The target is a DUF327 domain-containing protein from Bacillota.

Target sequence: MERVRLITGLTRIATTGHGERATPATRVPFREQLARSHAMQFNERIDRALQEIDELGRRLTESLSQHDLQLYREAIGRLFRDLTHHMMEVRQNLEWDSYAWEQRTMVTIQRVDQRLEELARMVLEQEQDRLAILAAVDEIRGLLLDVRM

Starting binder, an 81-residue minibinder: SELLEIRRSLLERDKEGDEVLEKYEPDFKAAYKKFPDKNSPEAKELKEDLEEFEREYEEWKKEQEEKIKKVEKKIKEEEEQ

Predicted structure:
Amino acid sequence: MERVRLITGLTRIATTGHGERATPATRVPFREQLARSHAMQFNERIDRALQEIDELGRRLTESLSQHDLQLYREAIGRLFRDLTHHMMEVRQNLEWDSYAWEQRTMVTIQRVDQRLEELARMVLEQEQDRLAILAAVDEIRGLLLDVRM
Amino acid sequence: SELLEIRRSLLERDKEGDEVLEKYEPDFKAAYKKFPDKNSPEAKELKEDLEEFEREYEEWKKEQEEKIKKVEKKIKEEEEQ
Repeated sequence: MERVRLITGLTRIATTGHGERATPATRVPFREQLARSHAMQFNERIDRALQEIDELGRRLTESLSQHDLQLYREAIGRLFRDLTHHMMEVRQNLEWDSYAWEQRTMVTIQRVDQRLEELARMVLEQEQDRLAILAAVDEIRGLLLDVRM
Repeated sequence: SELLEIRRSLLERDKEGDEVLEKYEPDFKAAYKKFPDKNSPEAKELKEDLEEFEREYEEWKKEQEEKIKKVEKKIKEEEEQ
């Protein structure tokens, strides 16, 4: 979108590359800029929650304790409540571009819930498998990255 | 209450929109001021882009104010119960 580069940043004008035809520059929609700014701010909040979950997951893989499992599950539960609340907020603001994020997040919550049940069973086993528990925590971490906007 | 959280969310969204305008509008105006020929097609396009950006902001702002007003009315109705 050449017009966006021309309009939204003076330094981008010189780098537009003229290989394209001399067509009218594309406009910069206010709502698109707002959506991008909102997504960045939301992602910063999510990244902080993911850092907490990552630390508790690491602690769980070291201790293999039911106490650390509970703390880990509770941190993920808080993230899920924040995500559900945010879905309501974006619907109140009529954020059309959020539909794909909402669908992805709903699927992610379901998948993480399934893996959390598997993880809980592994921690409760009489003969615990540390490598399997580590793999489950890593899988949950990977799934949770999908909740970013 | 749930209505109070919705109001807080709408006010935060309103602030985010103002910040977007404040971030980008000066860049438009500075770029337009630097064109040597204000009648060139490029200068006219830039001016039109700025005006369209401002129109979209004003439309969006009206919508936000209406949403906030509606929620504040519902909060007042609940306080009267």

All structures and binding outcomes here are computed predictions, and none has been measured.

One would expect the first mutant, Arg13Met/Glu16Leu, to bind more tightly than the starting design. Both positions lie on helix 1. Arg13 rests against target Leu34, His38 and Asn93, with a hydrogen bond to His38 and a salt bridge to Glu95. Methionine gives up those polar bonds but keeps the packing and adds Leu94. Binder Glu16 only hydrogen-bonds to His38, whereas leucine lies across target Leu34, Ser37, His38 and Gln41. The pose shifts, and binder Ser9 and Gln64 gain hydrogen bonds to target Asn93. This patch seems to prefer nonpolar cover to charges, though the two mutations share the credit. The mutant becomes the template, the design on which further changes are made.

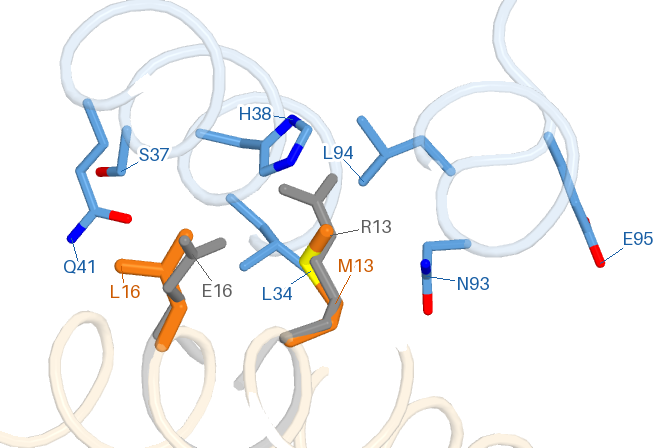
Arg13Met/Glu16Leu beside target Leu34, His38, Asn93 and Leu94, with old side chains gray, new ones orange and target residues blue. The close-ups each come from a single predicted structure, whose polar contacts are dashed; only those that persist from model to model count as bonds in the text.

The predicted affinity of Gly17Val/Phe28Gln/Glu52Trp comes out far behind the template's. The binder docks differently: Trp52 leaves target Arg27, the glutamate's salt-bridge partner, for Thr8 and His85, while Val17 meets Thr84 and Gln28 makes only glancing contacts. Gly17 sits just within reach of target Phe30 and Leu34, so a branched side chain may not fit there, but any of the three changes could contribute.

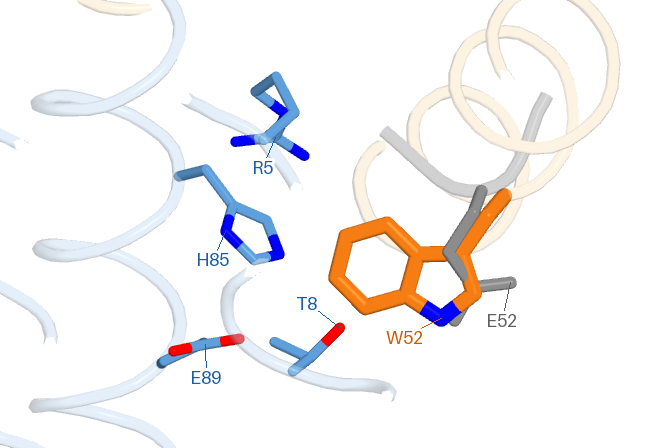
Glu52Trp with target Thr8 and His85, the old binder laid onto the new pose.

Take Leu46Tyr/Glu59Gln, both on helix 2. The pair leaves predicted binding about the same. Where leucine only grazes target Leu6, tyrosine hydrogen-bonds to Thr26 and leans on Arg27, and position 59 stays at the fringe of Arg31. As the pose shifts, binder Asp49 loses target Arg27 and binder Glu56 slips off Pro29, so gains and losses may cancel. The template stays.

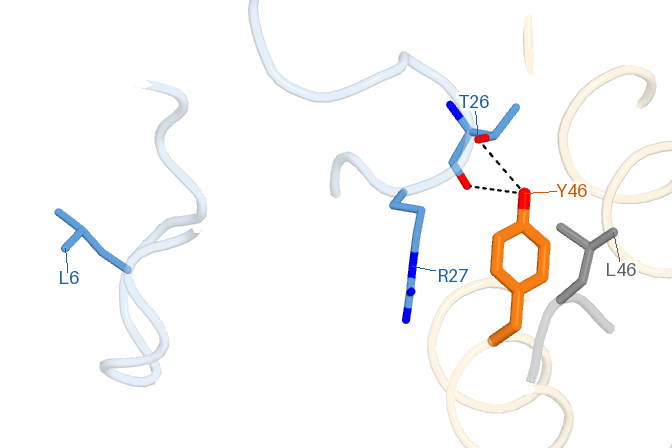
Leu46Tyr near target Leu6, Thr26 and Arg27.

The computed effect of Phe28Leu/Glu56Asp is also negligible. Leu28 reaches target Arg27, where phenylalanine has no stable partner. The shorter Asp56 loses target Pro29 but keeps the hydrogen bond to the Phe30 backbone, and it adds a backbone hydrogen bond and a salt bridge with Arg31. Either acid appears able to accept a bond from this stretch of main chain.

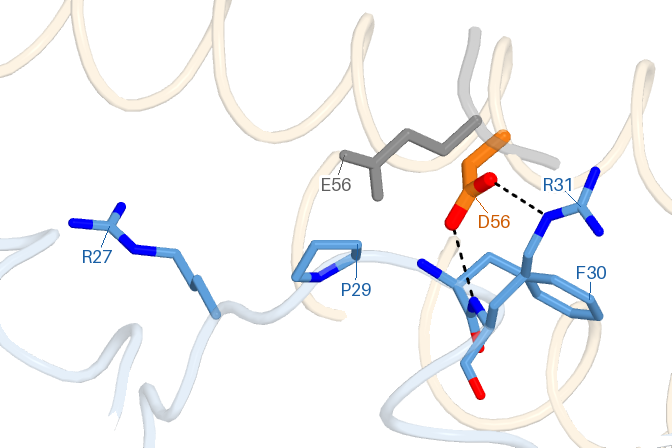
Glu56Asp against target Pro29, Phe30 and Arg31.

With Ser9Glu/Leu10Phe/Met13Phe, predicted affinity stays roughly level with the template's. Phe13 covers the same target residues as methionine, Leu34, His38, Asn93 and Leu94, suggesting that the site accepts more than one large hydrophobic shape. Glu9 trades the hydrogen bond to target Asn93 for one to His85, and Phe10, like the leucine, stays at the edge of the interface.

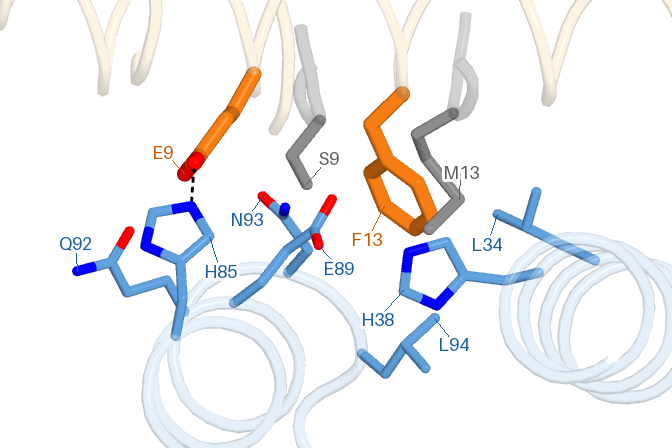
Met13Phe and Ser9Glu among target Leu34, His38, His85, Asn93 and Leu94.

Relative to the template, Ile6Met/Ser9His/Asp27Phe makes a poorer binder in the prediction. Met6 only brushes target Gln92, much as isoleucine does, and Phe27 finds new contacts with Arg3 and Ile7. His9 leans on target Glu89 in place of bonding to Asn93, and in the shifted pose binder Met13 loses Asn93 and Leu94 while Gln64 loses its Asn93 bond. That loosening may be the cost, though it cannot be assigned to one mutation.

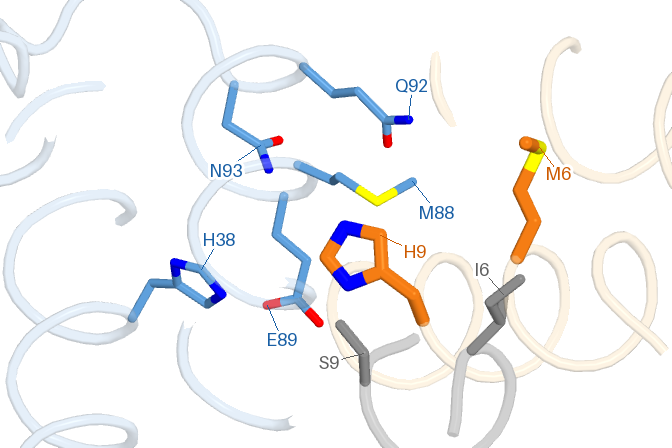
Ser9His and Ile6Met near target Met88, Glu89, Gln92 and Asn93.

One would expect Ser9Asn/Gly17Tyr to bind far more weakly than the template. No reliable complex emerges, so there are no new contacts to read. The mutant alters the serine that bonds to target Asn93 and puts a large ring on the glycine facing Phe30 and Leu34. As with valine at position 17, crowding is a plausible cause.

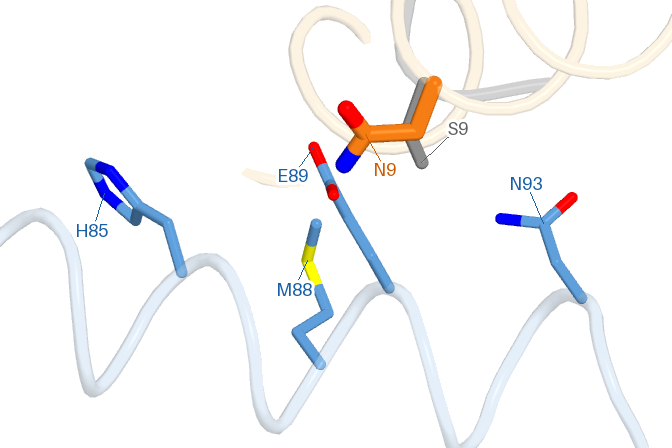
Ser9Asn near target Met88, Glu89 and Asn93, the mutant laid onto the template's pose.

The modelled affinity of Ser9Asn/Glu52Asn comes out even with the template's. Asn9 rests on target Glu89 without the Asn93 bond, and Asn52 lets go of Arg27, so neither polar link looks essential. Since Asn9 is tolerated here, Gly17Tyr is the likelier culprit in the previous mutant. Met13 also loses target Leu94 here, so that loss alone need not weaken predicted binding.

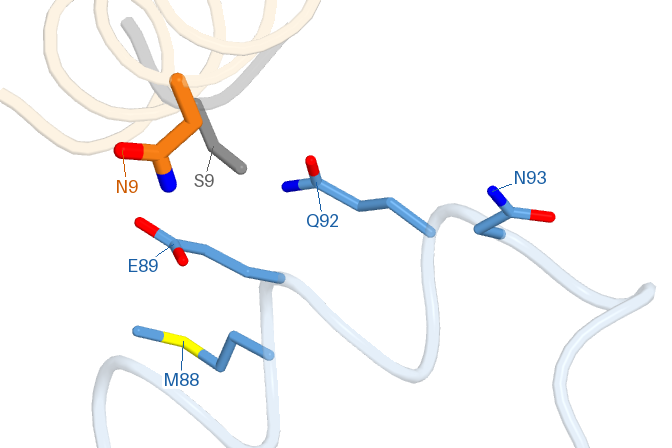
Ser9Asn beside target Glu89, Gln92 and Asn93.

Now consider Lys23Leu/Glu63Asp, which makes no real difference to predicted binding. Position 23 has no lasting contact with either side chain. Binder Glu63 forms a salt bridge with target Arg31 but also lies near the like charge of Glu95, and the shorter aspartate reaches neither. An attraction and a repulsion disappear together, perhaps offsetting each other.

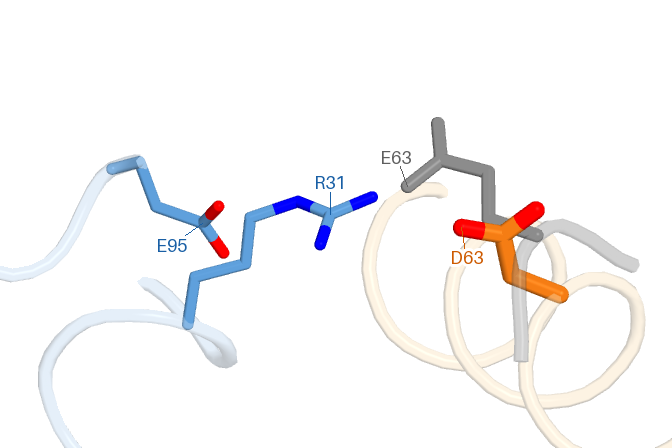
Glu63Asp with target Arg31 and Glu95.

The effect of Asp49Glu/Tyr57Asp on helix 2 is a large predicted loss of binding, with no dependable pose. In the template Asp49 lies against target Arg27 and Tyr57 against Phe30. Replacing an aromatic ring with a carboxylate beside that phenylalanine looks the harsher change, but the longer acid at 49 may matter too.

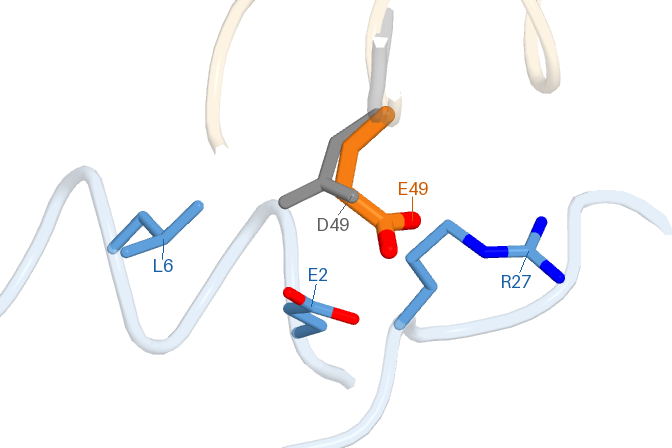
Asp49Glu near target Glu2, Leu6 and Arg27, the mutant laid onto the template's pose.

Going by the model, the affinity of Glu52Lys/Glu63Gly probably stays level with the template's. Neither new residue holds on to the target, so the salt bridges to Arg27 and Arg31 both vanish, while binder Ile6 gains contact with Gln92. Exposed ion pairs compete with water, which may be why even a charge reversal at 52 is tolerated.

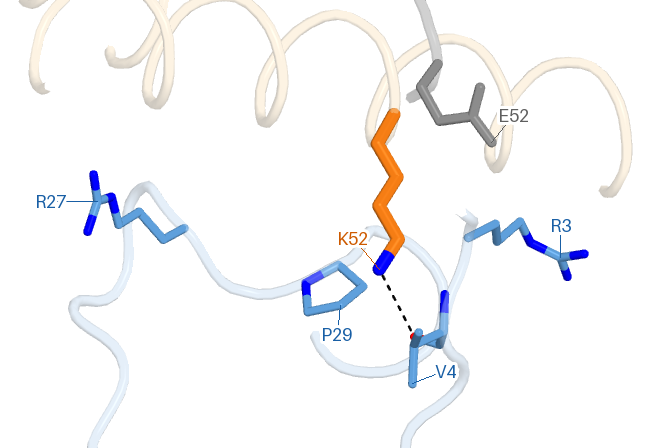
Glu52Lys near target Arg3, Arg27 and Pro29.

Against the template, Phe28Val/Phe53Gln/Glu56Phe is predicted to be a much poorer binder, and it finds no convincing pose. Phe28 has no regular partner, but binder Phe53 covers target Pro29 and Phe30, and Glu56 bonds to the Phe30 backbone. Glutamine removes that aromatic cover, and phenylalanine cannot replace the acid's hydrogen bond. Either loss could undo the grip on this segment.

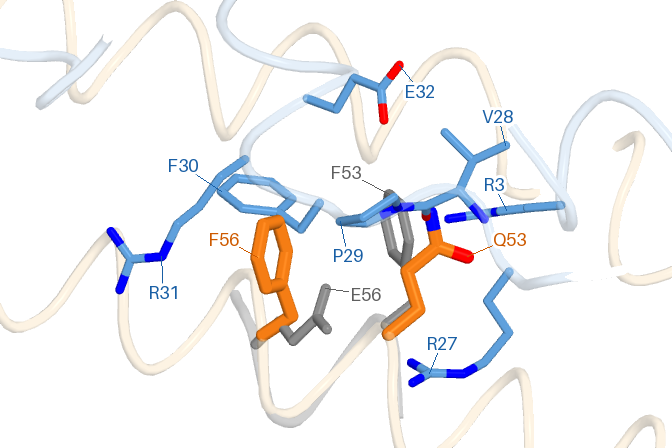
Glu56Phe and Phe53Gln around target Pro29, Phe30 and Arg31, the mutant laid onto the template's pose.

One would expect Leu16Ile/Phe28Tyr/Glu59Lys to bind more weakly than the template. Ile16 touches the same target residues as leucine, and neither Tyr28 nor Lys59 makes a persistent contact. Elsewhere, binder Val20 loses target Leu34 and Gln64 loses Asn93, while Glu19 gains a hydrogen bond to Gln41. The beta-branched isoleucine may seat helix 1 less well, but the contacts give no clear explanation.

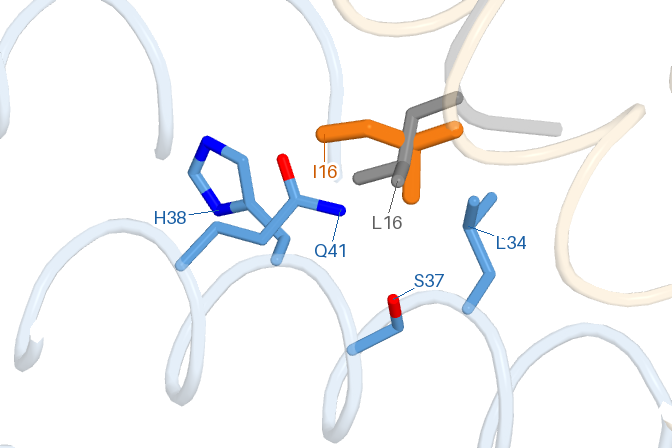
Leu16Ile against target Leu34, Ser37, His38 and Gln41.

The computed affinity of Pro26Lys comes out ahead of the template's. Neither residue engages the target, and the one new contact, binder Ile6 on target Gln92, has already appeared in neutral mutants. Proline lacks the amide hydrogen needed for helical hydrogen bonding, so replacing it may steady helix 1, though that is an inference. This mutant becomes the template.

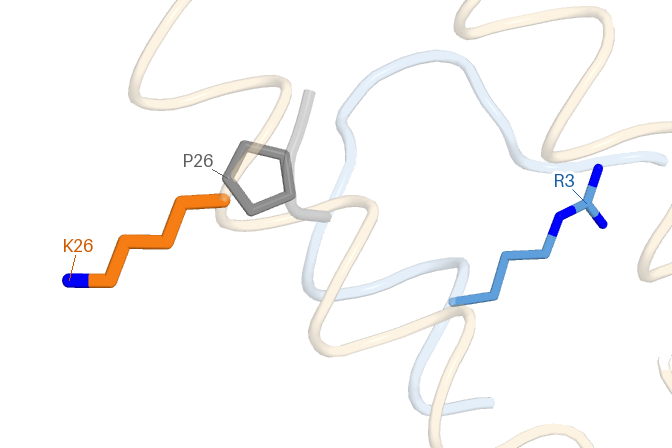
Pro26Lys with target Arg3.

Next is Leu10His/Asp49Asn, which badly hurts predicted binding and leaves no trustworthy pose. In the current template, binder Leu10 only skims target Gln92 and Asn93. Binder Asp49 does much more, forming salt bridges with target Arg3 and Arg12 and lying against the target's Leu10 and Arg27. Removing its charge amid these arginines could be costly, although this pair alone cannot clear the histidine.

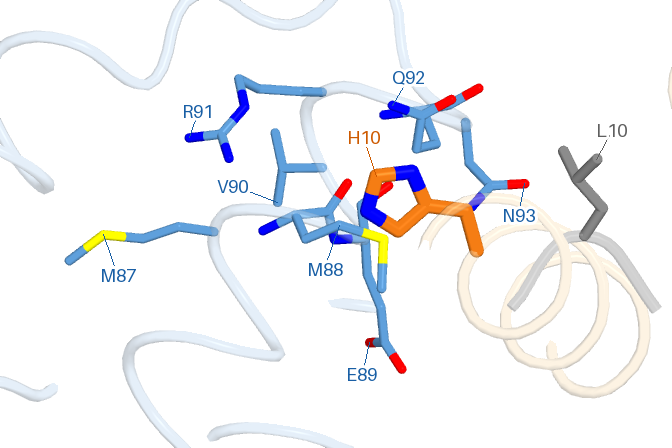
Leu10His near target Glu89, Gln92 and Asn93, the mutant laid onto the template's pose.

The effect of Phe53Tyr/Tyr57Phe is to leave modelled binding comparable to the template's. Tyr53 exchanges target Pro29 and Gln33 for Arg27, but both rings still press on Phe30. Given the large predicted losses in mutants that put glutamine or aspartate at these positions, the rings seem to matter and the hydroxyl seems optional.

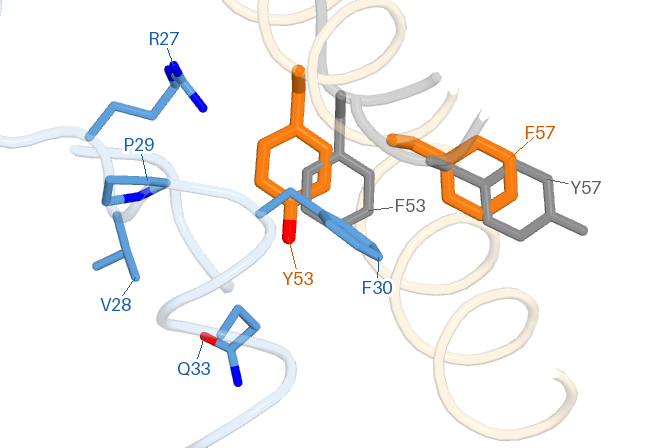
Phe53Tyr/Tyr57Phe around target Arg27, Pro29, Phe30 and Gln33.

The predicted affinity of Glu12Lys stays about level with the template's. Binder Glu12 sits close to the like-charged target Glu89. Lysine turns that repulsion into a salt bridge, and binder Ser9 settles against Glu89 too. However, the lysine also approaches target Arg45, and this new repulsion may cancel the gain. The template is unchanged.

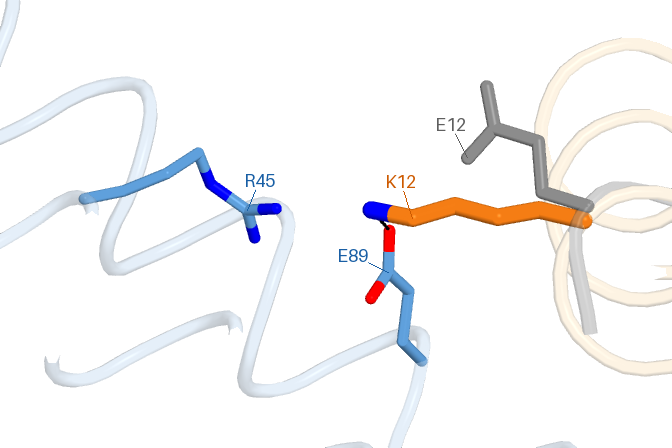
Glu12Lys with target Arg45 and Glu89.

Relative to the template, Val20Ser is predicted to be a poorer binder. The valine on helix 1 nestles against target Phe30, Gln33 and Leu34, whereas Ser20 offers only a backbone hydrogen bond to Gln33. As a lone mutation, this is good evidence that the spot needs nonpolar bulk.

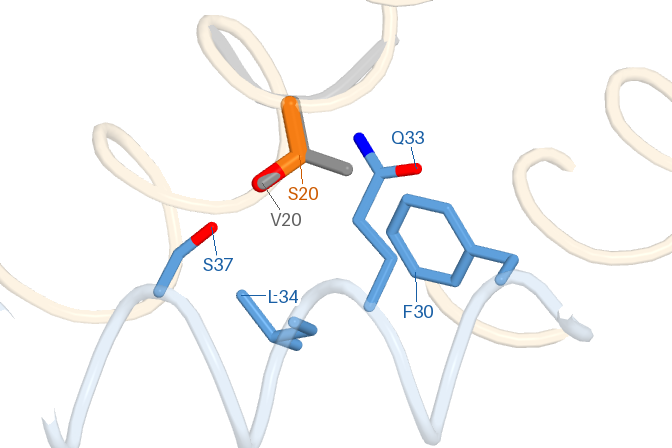
Val20Ser beside target Phe30, Gln33, Leu34 and Ser37.

One would expect Leu10His/Glu12Lys/Glu45Gln to bind more tightly than the template. His10 lies against target Gln92 and hydrogen-bonds to Asn93, polar residues that leucine only skims. Lys12 again pairs with target Glu89, now without the close approach to Arg45. Gln45 gives up a salt bridge to target Arg12, and binder Lys67 loses its bond to the Gln92 backbone. Lys12 alone is neutral, so His10 is a plausible contributor, but the gain belongs to the combination. Its presence here also points to Asp49Asn as the cause of the earlier loss. The mutant is kept.

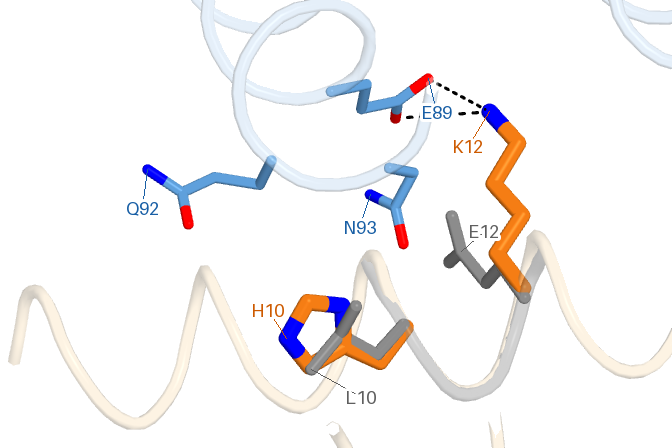
Leu10His and Glu12Lys against target Glu89, Gln92 and Asn93.

That mutant is the best design overall. It carries Leu10His/Glu12Lys/Arg13Met/Glu16Leu/Pro26Lys/Glu45Gln and is predicted to bind far better than the starting design, with a confidently modelled interface.

Final sequence: SELLEIRRSHLKMDKLGDEVLEKYEKDFKAAYKKFPDKNSPEAKQLKEDLEEFEREYEEWKKEQEEKIKKVEKKIKEEEEQ

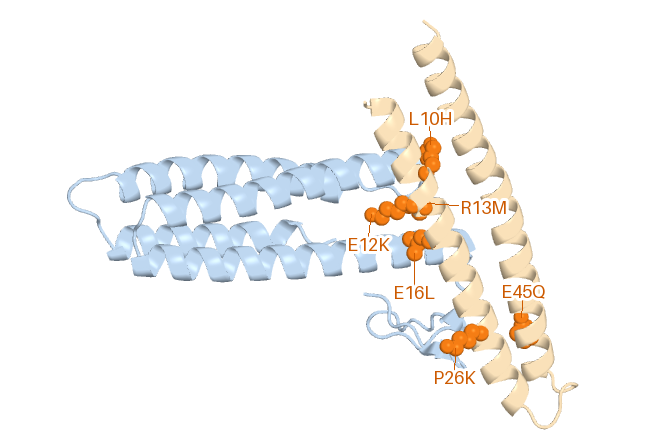
The final complex, with the target pale blue, the binder pale orange and side chains that differ from the start as orange spheres.

The predictions favor a binder that covers target Phe30, Leu34 and His38 with hydrophobic side chains. On helix 1 that means methionine or phenylalanine at 13, leucine at 16 and valine at 20, with glycine left at 17. On helix 2 it means aromatic rings at 53 and 57, alongside Trp60, which covers Phe30, Arg31 and Leu34 but is never varied.

Around that core, the models favor an acid at 56 to bond to the Phe30 backbone, aspartate at 49 among the target's arginines, and His10 with Lys12 facing target Gln92, Asn93 and Glu89, in company with Gln45. Lysine is preferred to proline at 26, while the salt bridges from 52 and 63 appear dispensable. The changes to avoid are serine at 20 and, on the less direct evidence of combined mutations, bulk at 17, nonaromatic polar residues at 53 or 57, and loss of the charge at 49.